A tyrosine on one of the target's β-strands was the landmark of this site, its ring touched by side chains from two helices of the starting binder. The target was a DUF1735 domain-containing protein from Bacteroidales, and the binder was a three-helix miniprotein of 73 residues. Every structure here was computed rather than measured, and each verdict on binding is a prediction drawn from a modelled interface.

Target sequence: MKKLLLFILSSFMLVSCSLQSEADMSPQISFYDITINGESTTGQSGILVEDTLRMTVALQGYYHELTELVIVSEDDFVEFSFDESFQSSDWFASEITTSGTRKFIFKSGIKTCVIPIQVVGIQKKQQAVELNFSLQSQSSAKGDYNPRKIDFAFTVSEQAEE

Starting binder sequence: SDELDGMSLEELYQTFDQLKEEVKKNGFKRAQKLVLKLLVEFNKYAKTPEEDLKMYKKMIRALAKEIKEEKKQ

Here is the predicted structure of the unmutated complex.
């Protein structure tokens, strides 16, 4: 335990690249538990039409409350939804959804939110499909890091295999 | 664990985020689920800077232990 923790902390001193922004108290978005049809992947795999990609999105405001989440999906090519276990009314005061753009206003007091999502491929696309995430917090830091914006990209192909 | 007692809250946040990246990079399945559980618990229990600091120390210790266990595979 102590040797692993010490090693990780020492590596932080030596490998301090752009993994953390200089505005560390800005909100952060991370993706975990990525599967395709129940099989784990590292996240950059493509899917076939009718495959289901699942992942869990972790949203961190650190000591700041989260204020707004925007999720954009390309609904001509994928069907986006929250997992059935996620009760969005527990976390969001309001939601406005228009043509693949979903805007959520957080309830007061929320500093962290963990959202399991699912995406079903419905039509192949020559280029990668993207999910776009924009996360805003009460941080007063301005610039490229609040709102935090991250894209998750993958291909949707047809099952025309030999 | 004694290394954590001298850390600021910001340093603790950064340390946890580095552990999260290690978990993601290596595909540690149990550790990923632990990250998610700890983040949910943080939102529920940590209401003051002092509670944030105490909770993040616990989260770092738990995640580091799980990472060590999964590396032994």
């Amino acid at each position: 335990m102590k040797k692993l923790l010490l090693f990780i902390l020492s590596s932080f001193m030596l490998v301090s690249c752009s993994l953390q922004s200089e505005a560390d108290m800005s909100p952060q978005i991370s993706f975990y538990d990525i599967t395709i049809n129940g099989e784990s992947t590292t996240g950059q795999s493509g899917i076939l039409v009718e495959d289901t990609l699942r992942m869990t999105v972790a949203l961190q405001g650190y000591y700041h409350e989260l204020t707004e989440l925007v999720i954009v999906s390309e609904d001509d090519f994928v069907e986006f939804s929250f997992d059935e276990s996620f009760q969005s009314s527990d976390w969001f005061a309001s939601e406005i959804t228009t043509s693949g753009t979903r805007k959520f206003i957080f309830k007061s007091g929320i500093k962290t939110c963990v959202i399991p999502i699912q995406v079903v491929g419905i039509q192949k696309k020559q280029q990668a499909v993207e999910l776009n995430f924009s996360l805003q917090s009460q941080s007063s830091a301005k610039g490229d890091y609040n709102p935090r914006k991250i894209d998750f990209a993958f291909t949707v192909s047809e099952q025309a295999e030999e | 664990s004694d290394e954590l007692d001298g850390m600021s809250l910001e340093e603790l946040y950064q340390t946890f985020d580095q552990l999260k990246e290690e978990v993601k990079k290596n595909g540690f399945k149990r550790a990923q689920k632990l990250v998610l559980k700890l983040l949910v618990e943080f939102n529920k229990y940590a209401k003051t800077p002092e509670e944030d600091l105490k909770m993040y120390k616990k989260m770092i210790r738990a995640l580091a232990k799980e990472i060590k266990e999964e590396k032994k595979q």

That tyrosine was the target's Y32. At the outset, the binder's helix 1 ran past it and also reached the target's M25, Y62 and Y63. Helix 2 lay across the strand residues T56, Q60, T112 and V114, while helix 3 added a few contacts. Each variant was built on the best design so far, the incumbent, and compared with it. Replacements always refer to the binder.

With E10Q/D17T, predicted affinity fell. In helix 1, E10 had rested against the target's M25, whereas glutamine hydrogen-bonded to the target's S21. D17 had both packed against and hydrogen-bonded to the target's Y62, which threonine only grazed. The binder's K20 also slipped off the target's Y32. Looser contact with these tyrosines may have contributed, but neither replacement could be singled out.

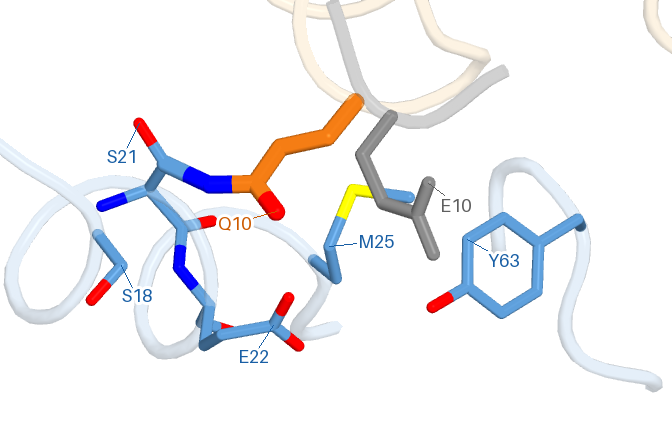
E10Q near the target's S21, M25 and Y63, with the old side chain gray, the new one orange and target residues blue, as in all the close-ups. In every panel, a dashed line is a polar contact in that particular model; the discussion ignores those that don't recur across predictions.

I60L/K71R left predicted affinity about where it was. Both were conservative exchanges in helix 3, at positions with no persistent target contact. Leucine made none either, and arginine merely brushed the target's L4, so the starting design stayed on.

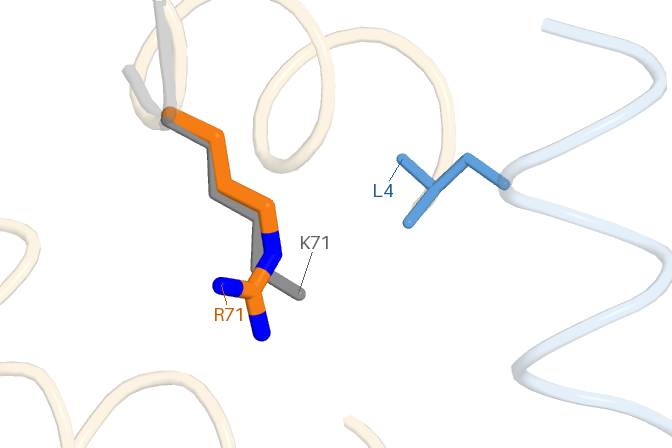
K71R beside the target's L4.

D17S/V35L was expected to be neither a stronger nor a weaker binder. Serine gave up the aspartate's contacts with the target's Y62, while leucine in helix 2 lay against the target's Y32 as valine had. The salt bridge from binder K33 to target D33 also disappeared. Apparently that bridge and the D17 contacts were dispensable, unless the larger leucine compensated. The variant was not kept.

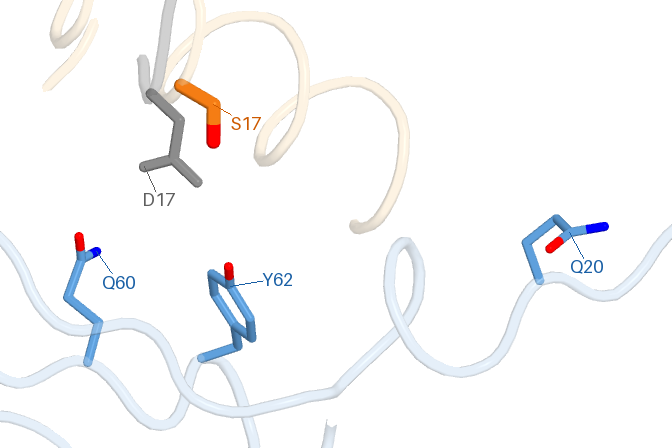
D17S with the target's Q20, Q60 and Y62.

Predicted affinity dropped sharply with N43T/D52K, and no reliable binding mode emerged. N43, in helix 2, had hydrogen-bonded to the backbone of the target's K111 and T112, which a shorter, branched threonine might struggle to reach. In helix 3, D52 had formed a salt bridge with that same K111, and lysine would bring like charges together. Either could have undone this end of the interface.

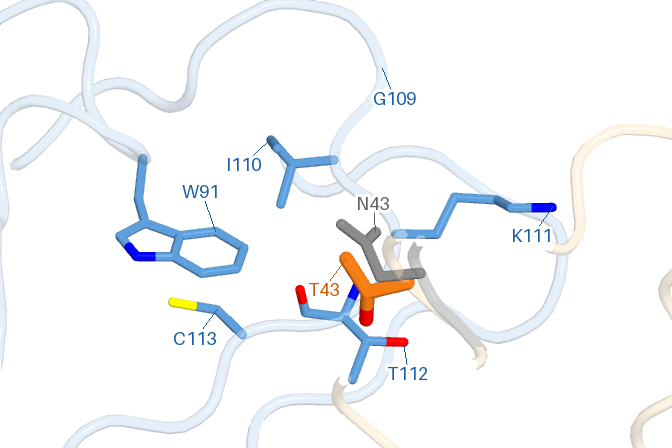
N43T laid onto the incumbent's pose, near the target's I110, K111 and T112.

K33P/L39R was expected to hurt badly, leaving the binder without a dependable placement. Proline removed the salt bridge to the target's D33 and put a residue that cannot donate a backbone hydrogen bond into helix 2. L39 had nestled against the target's Q60, T112 and V114, where arginine would have to fit a long, charged side chain. Helix distortion and poor packing were both plausible.

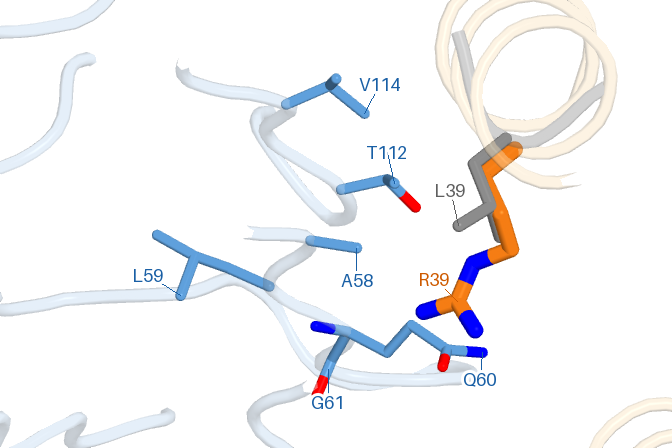
L39R laid onto the incumbent's pose, facing the target's Q60, T112 and V114.

Y13N/Y56D was predicted to be a far weaker binder and could not be placed with confidence. Y13, in helix 1, had spanned the target's M25, Y62 and Y63, while Y56, in helix 3, had hydrogen-bonded to the target's Q60. Small polar residues would probably supply neither the surface nor the reach of those rings.

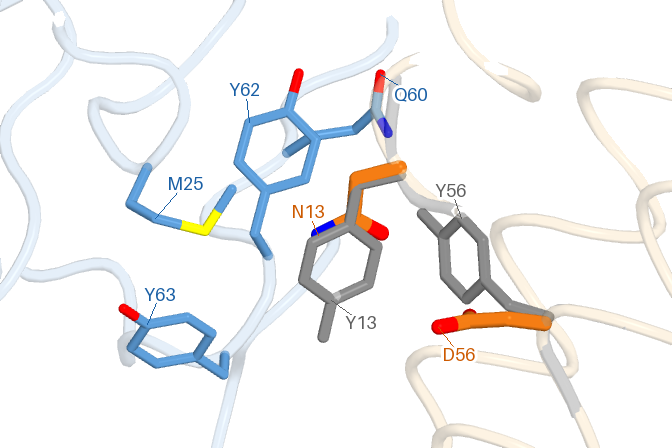
Y13N and Y56D laid onto the incumbent's pose, with the target's M25, Q60, Y62 and Y63.

For T15V/K20Y, predicted affinity fell steeply, with no trustworthy complex to inspect. Both positions were in helix 1. T15 had touched the target's L9, and valine is close to threonine in shape. K20 had laid its chain along the target's Y32 and hydrogen-bonded to the target's Q60, a double role that a broad, rigid tyrosine might fill poorly.

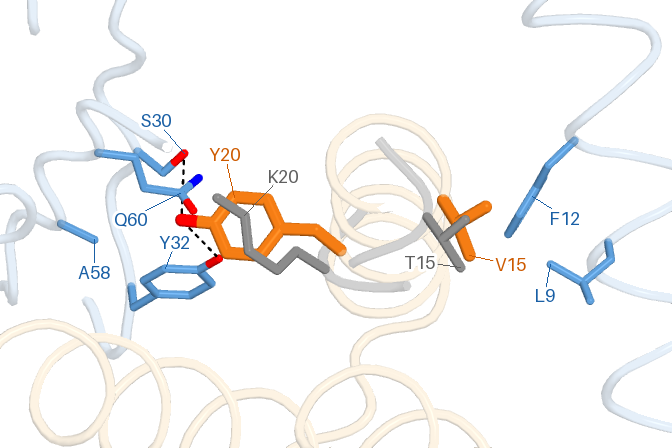
K20Y and T15V with the target's L9, Y32 and Q60.

K65L/K71G made no appreciable difference to predicted affinity. K65 had leaned on the target's M1, which leucine scarcely reached, and position 71 had no lasting contact as either lysine or glycine. The far end of helix 3 seemed to contribute little, and the incumbent stood.

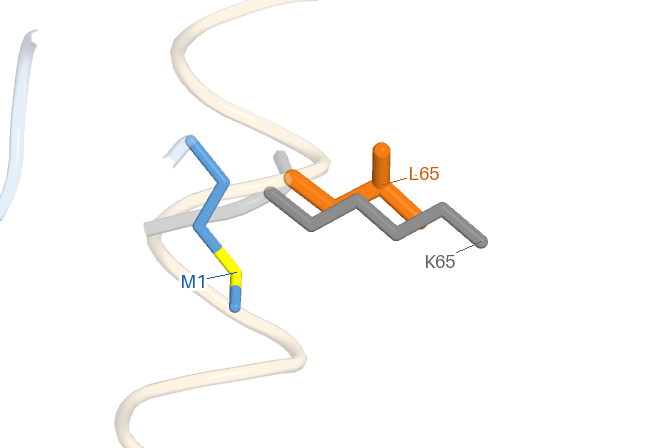
K65L beside the target's M1.

Q32I/L36A, both in helix 2, was expected to hurt. Isoleucine still packed against the target's Y32 and also touched its D33, but could not keep the glutamine's hydrogen bond to the D33 backbone. L36 had filled the space among the target's Y32, T56 and V114, whereas alanine made only glancing contact with the latter two. Lost nonpolar packing was a likely cause, though the replacements were not separated.

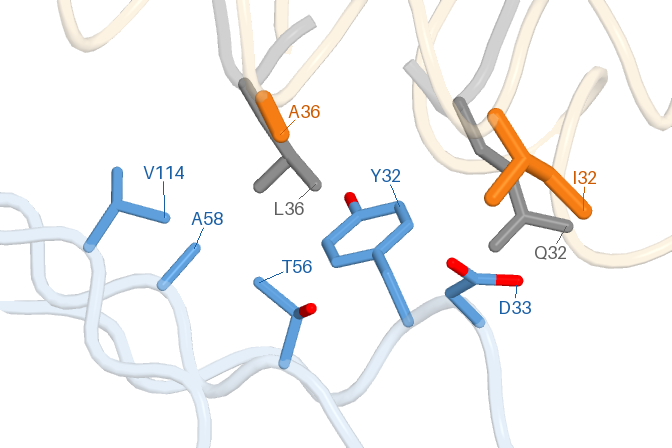
L36A and Q32I with the target's Y32, D33, T56 and V114.

With T15V/F42H, predicted affinity rose, and the variant became the incumbent. Valine packed against the target's I8 instead of L9. In helix 2, F42 had only skimmed the target's Y62, K111 and T112, while histidine hydrogen-bonded to T112. A polar ring may suit this spot better, though the gain belonged to the pair and came despite loss of the salt bridge from binder D52 to target K111. Since T15V was tolerated here, K20Y became the likelier cause of the earlier fall.

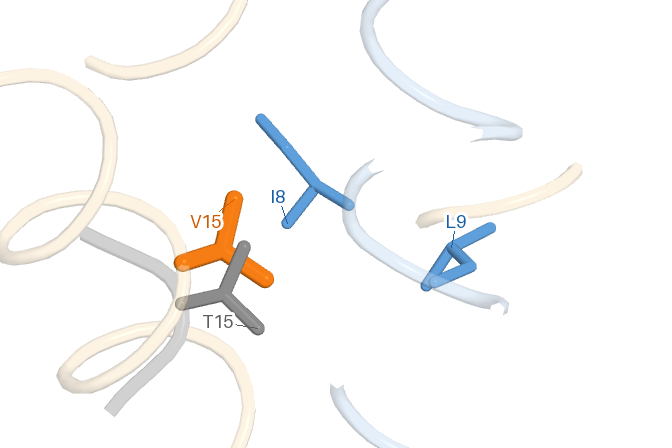
T15V beside the target's I8 and L9.

E10K/Q32I was expected to be a stronger binder and took over as incumbent. E10 had by then been packing against and hydrogen-bonding to the target's Y63; lysine lay against the target's M25 instead, where its positive charge may have suited the nearby target E22. Isoleucine again kept contact with the target's Y32 without the glutamine's hydrogen bond, and binder K24 gained a bond to the backbone of target F31. The presence of Q32I in this variant strengthened the suspicion against L36A.

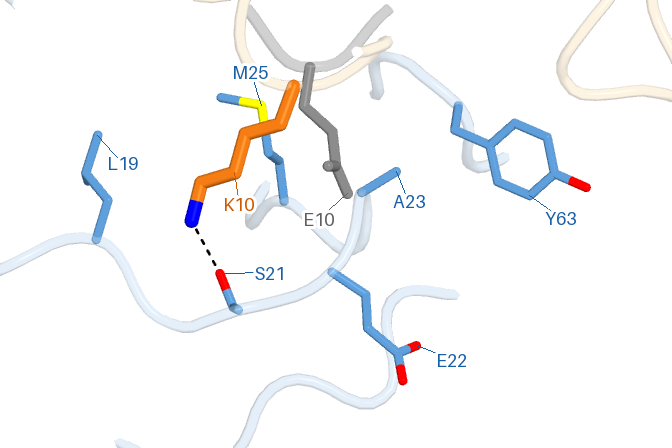
E10K with the target's E22, M25 and Y63.

Predicted affinity fell with E22D/K24F, both in helix 1. The binder's position 22 had no sustained target contact before or after. Phenylalanine kept the lysine's contact with the target's Y32 and added the target's I34, but could not hydrogen-bond to the F31 backbone. Extra nonpolar contact perhaps failed to repay that bond, although aspartate, a poorer helix former than glutamate, may have cost something too.

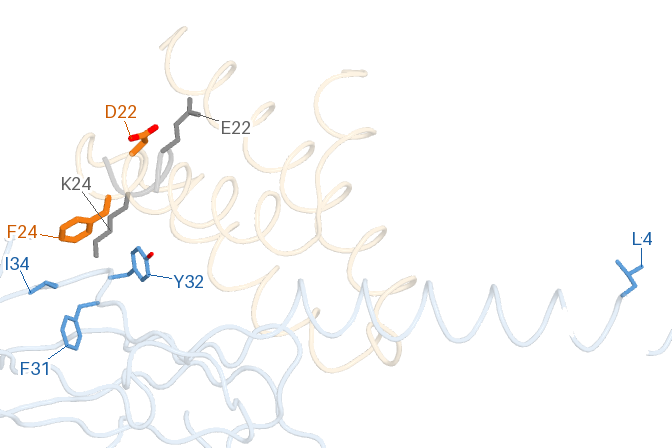
K24F and E22D with the target's F31, Y32 and I34.

Y13R/D52N was expected to weaken binding greatly and gave no convincing complex. Y13 had been packed among the target's M25, Y62 and Y63 and hydrogen-bonded to the Y63 backbone, whereas D52 had by now only marginal contact with those two tyrosines. Losing the ring at 13 was therefore the likelier cause, in keeping with the variant that carried Y13N.

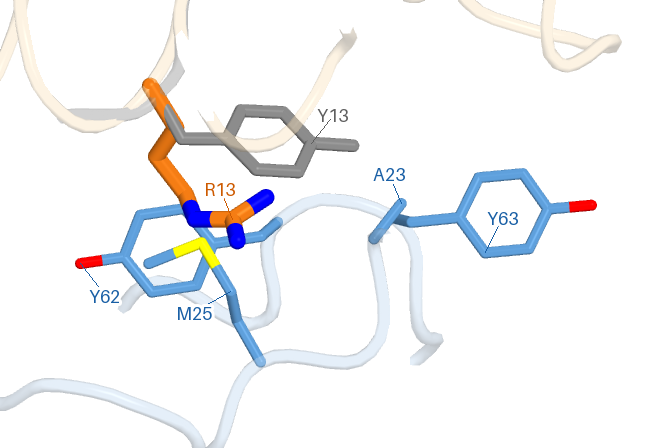
Y13R laid onto the incumbent's pose, among the target's M25, Y62 and Y63.

Predicted affinity held steady with L4W/I32T, which was not retained. The binder's position 4, in the loop before helix 1, had no stable target contact as leucine or tryptophan. Threonine rested on the target's Y32 as isoleucine had, suggesting that a large nonpolar side chain was not required there.

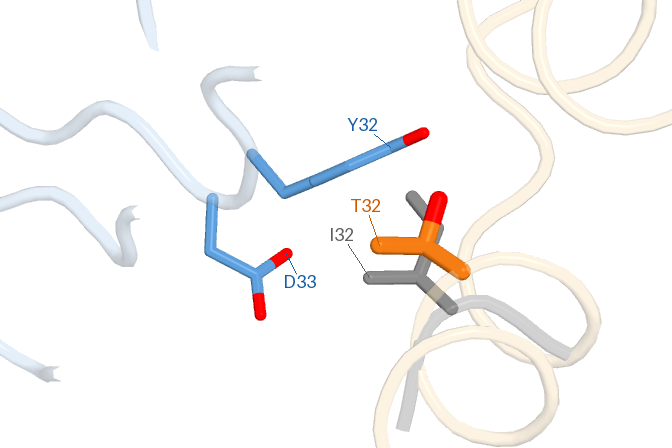
I32T beside the target's Y32 and D33.

E11Q/V23P was expected to help, and it replaced the incumbent. Neither helix 1 position held a steady target contact before or after, so direct contacts did not explain the gain. Nearby, the binder's K20 exchanged its hydrogen bond to the target's Q60 for packing and a hydrogen bond on the target's Y32, and binder E21 bonded to Y32 as well. Proline might have adjusted the helix to allow this, but that was conjecture.

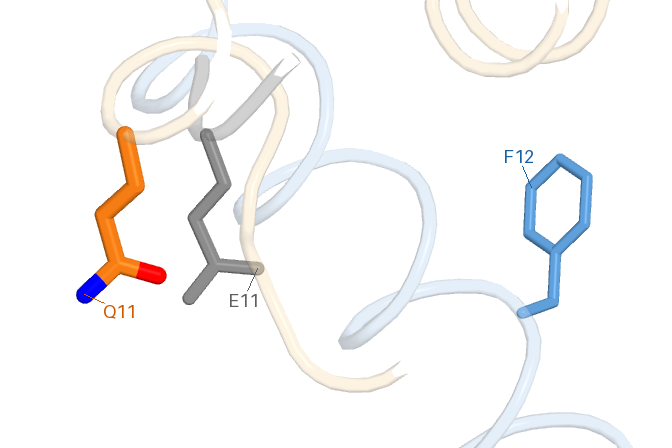
E11Q near the target's F12.

K10Y/K47I brought a large fall in predicted affinity, and the binder shifted on the target. K10 had lain against the target's E22 and M25. Tyrosine kept M25, touched the target's C17 and bonded through its own backbone to the target's Y63. In the loop after helix 2, isoleucine lost the lysine's faint contact with Y63. Meanwhile, binder Y13 lost its hydrogen bond to Y63, K20 its packing on target Y32, and L39 its packing on target Q60. The new ring may have won local contacts at the expense of the wider fit.

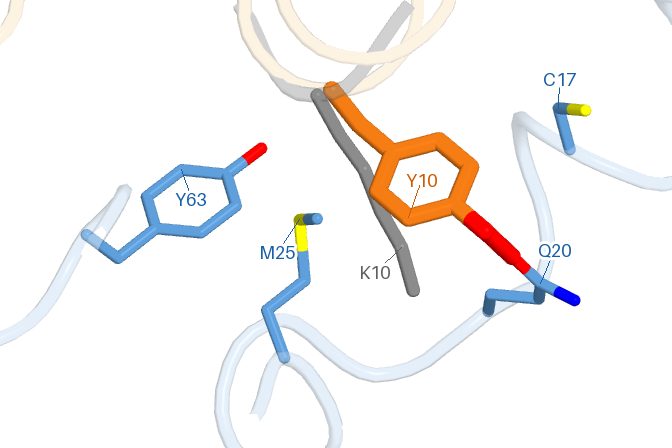
K10Y with the old binder laid onto the new pose, near the target's C17, M25 and Y63.

L39R/E50D was predicted to be a much weaker binder, with no credible placement. L39 had been seated against the target's Q60 and T112, while E50, in helix 3, had hardly reached the target's L19. L39R had now accompanied a severe predicted loss with two different partners, which suggested that arginine fitted poorly against these strands.

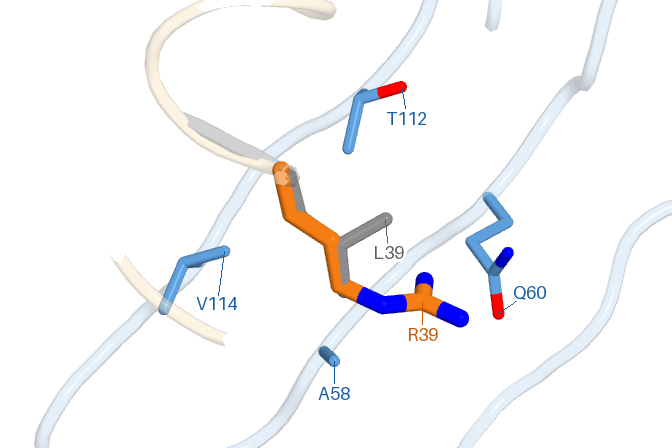
L39R laid onto the incumbent's pose, with the target's A58, Q60, T112 and V114.

The best design overall was thus the E11Q/V23P variant, carrying E10K/E11Q/T15V/V23P/Q32I/F42H relative to the start. It was expected to be a far stronger binder than the starting design, and its interface was modelled with confidence.

Final binder sequence: SDELDGMSLKQLYQVFDQLKEEPKKNGFKRAIKLVLKLLVEHNKYAKTPEEDLKMYKKMIRALAKEIKEEKKQ

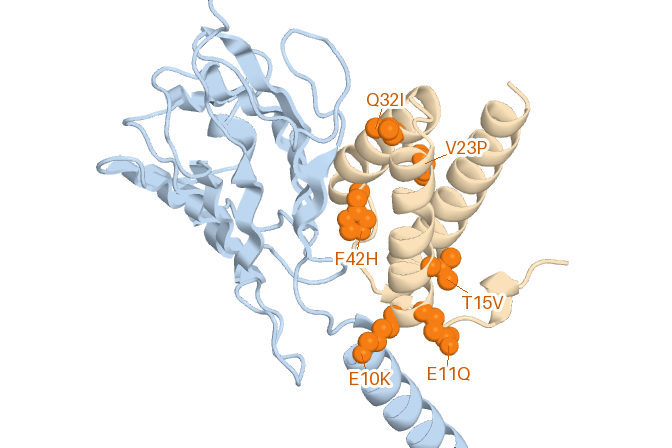
The final complex, with the target pale blue, the binder pale orange and the side chains that differ from the start as orange spheres.

Because replacements came in pairs, the preferences at single positions remained inferences. Around the target's Y32, the predictions favored lysines at binder positions 20 and 24, whose chains could pack on the ring while their tips made hydrogen bonds. They were supported by binder E21 and by modestly sized side chains at 32 and 35. Against the target's M25, Y62 and Y63, they favored tyrosine at 13, flanked by lysine at 10; D17 bonded to the target here but seemed more negotiable.

Across the target's strands, the predictions favored nonpolar packing from binder L36, L39 and V40. At the target's K111 and T112, they favored hydrogen-bonding side chains, histidine at 42 and asparagine at 43. They disfavored variants that removed the ring at 13, shrank 36, put arginine at 39, or brought aromatic bulk to 10, 20 or 24, as well as those carrying K33P or N43T/D52K. The starting salt bridges and the far end of helix 3 appeared to matter less than close packing with well-placed hydrogen bonds.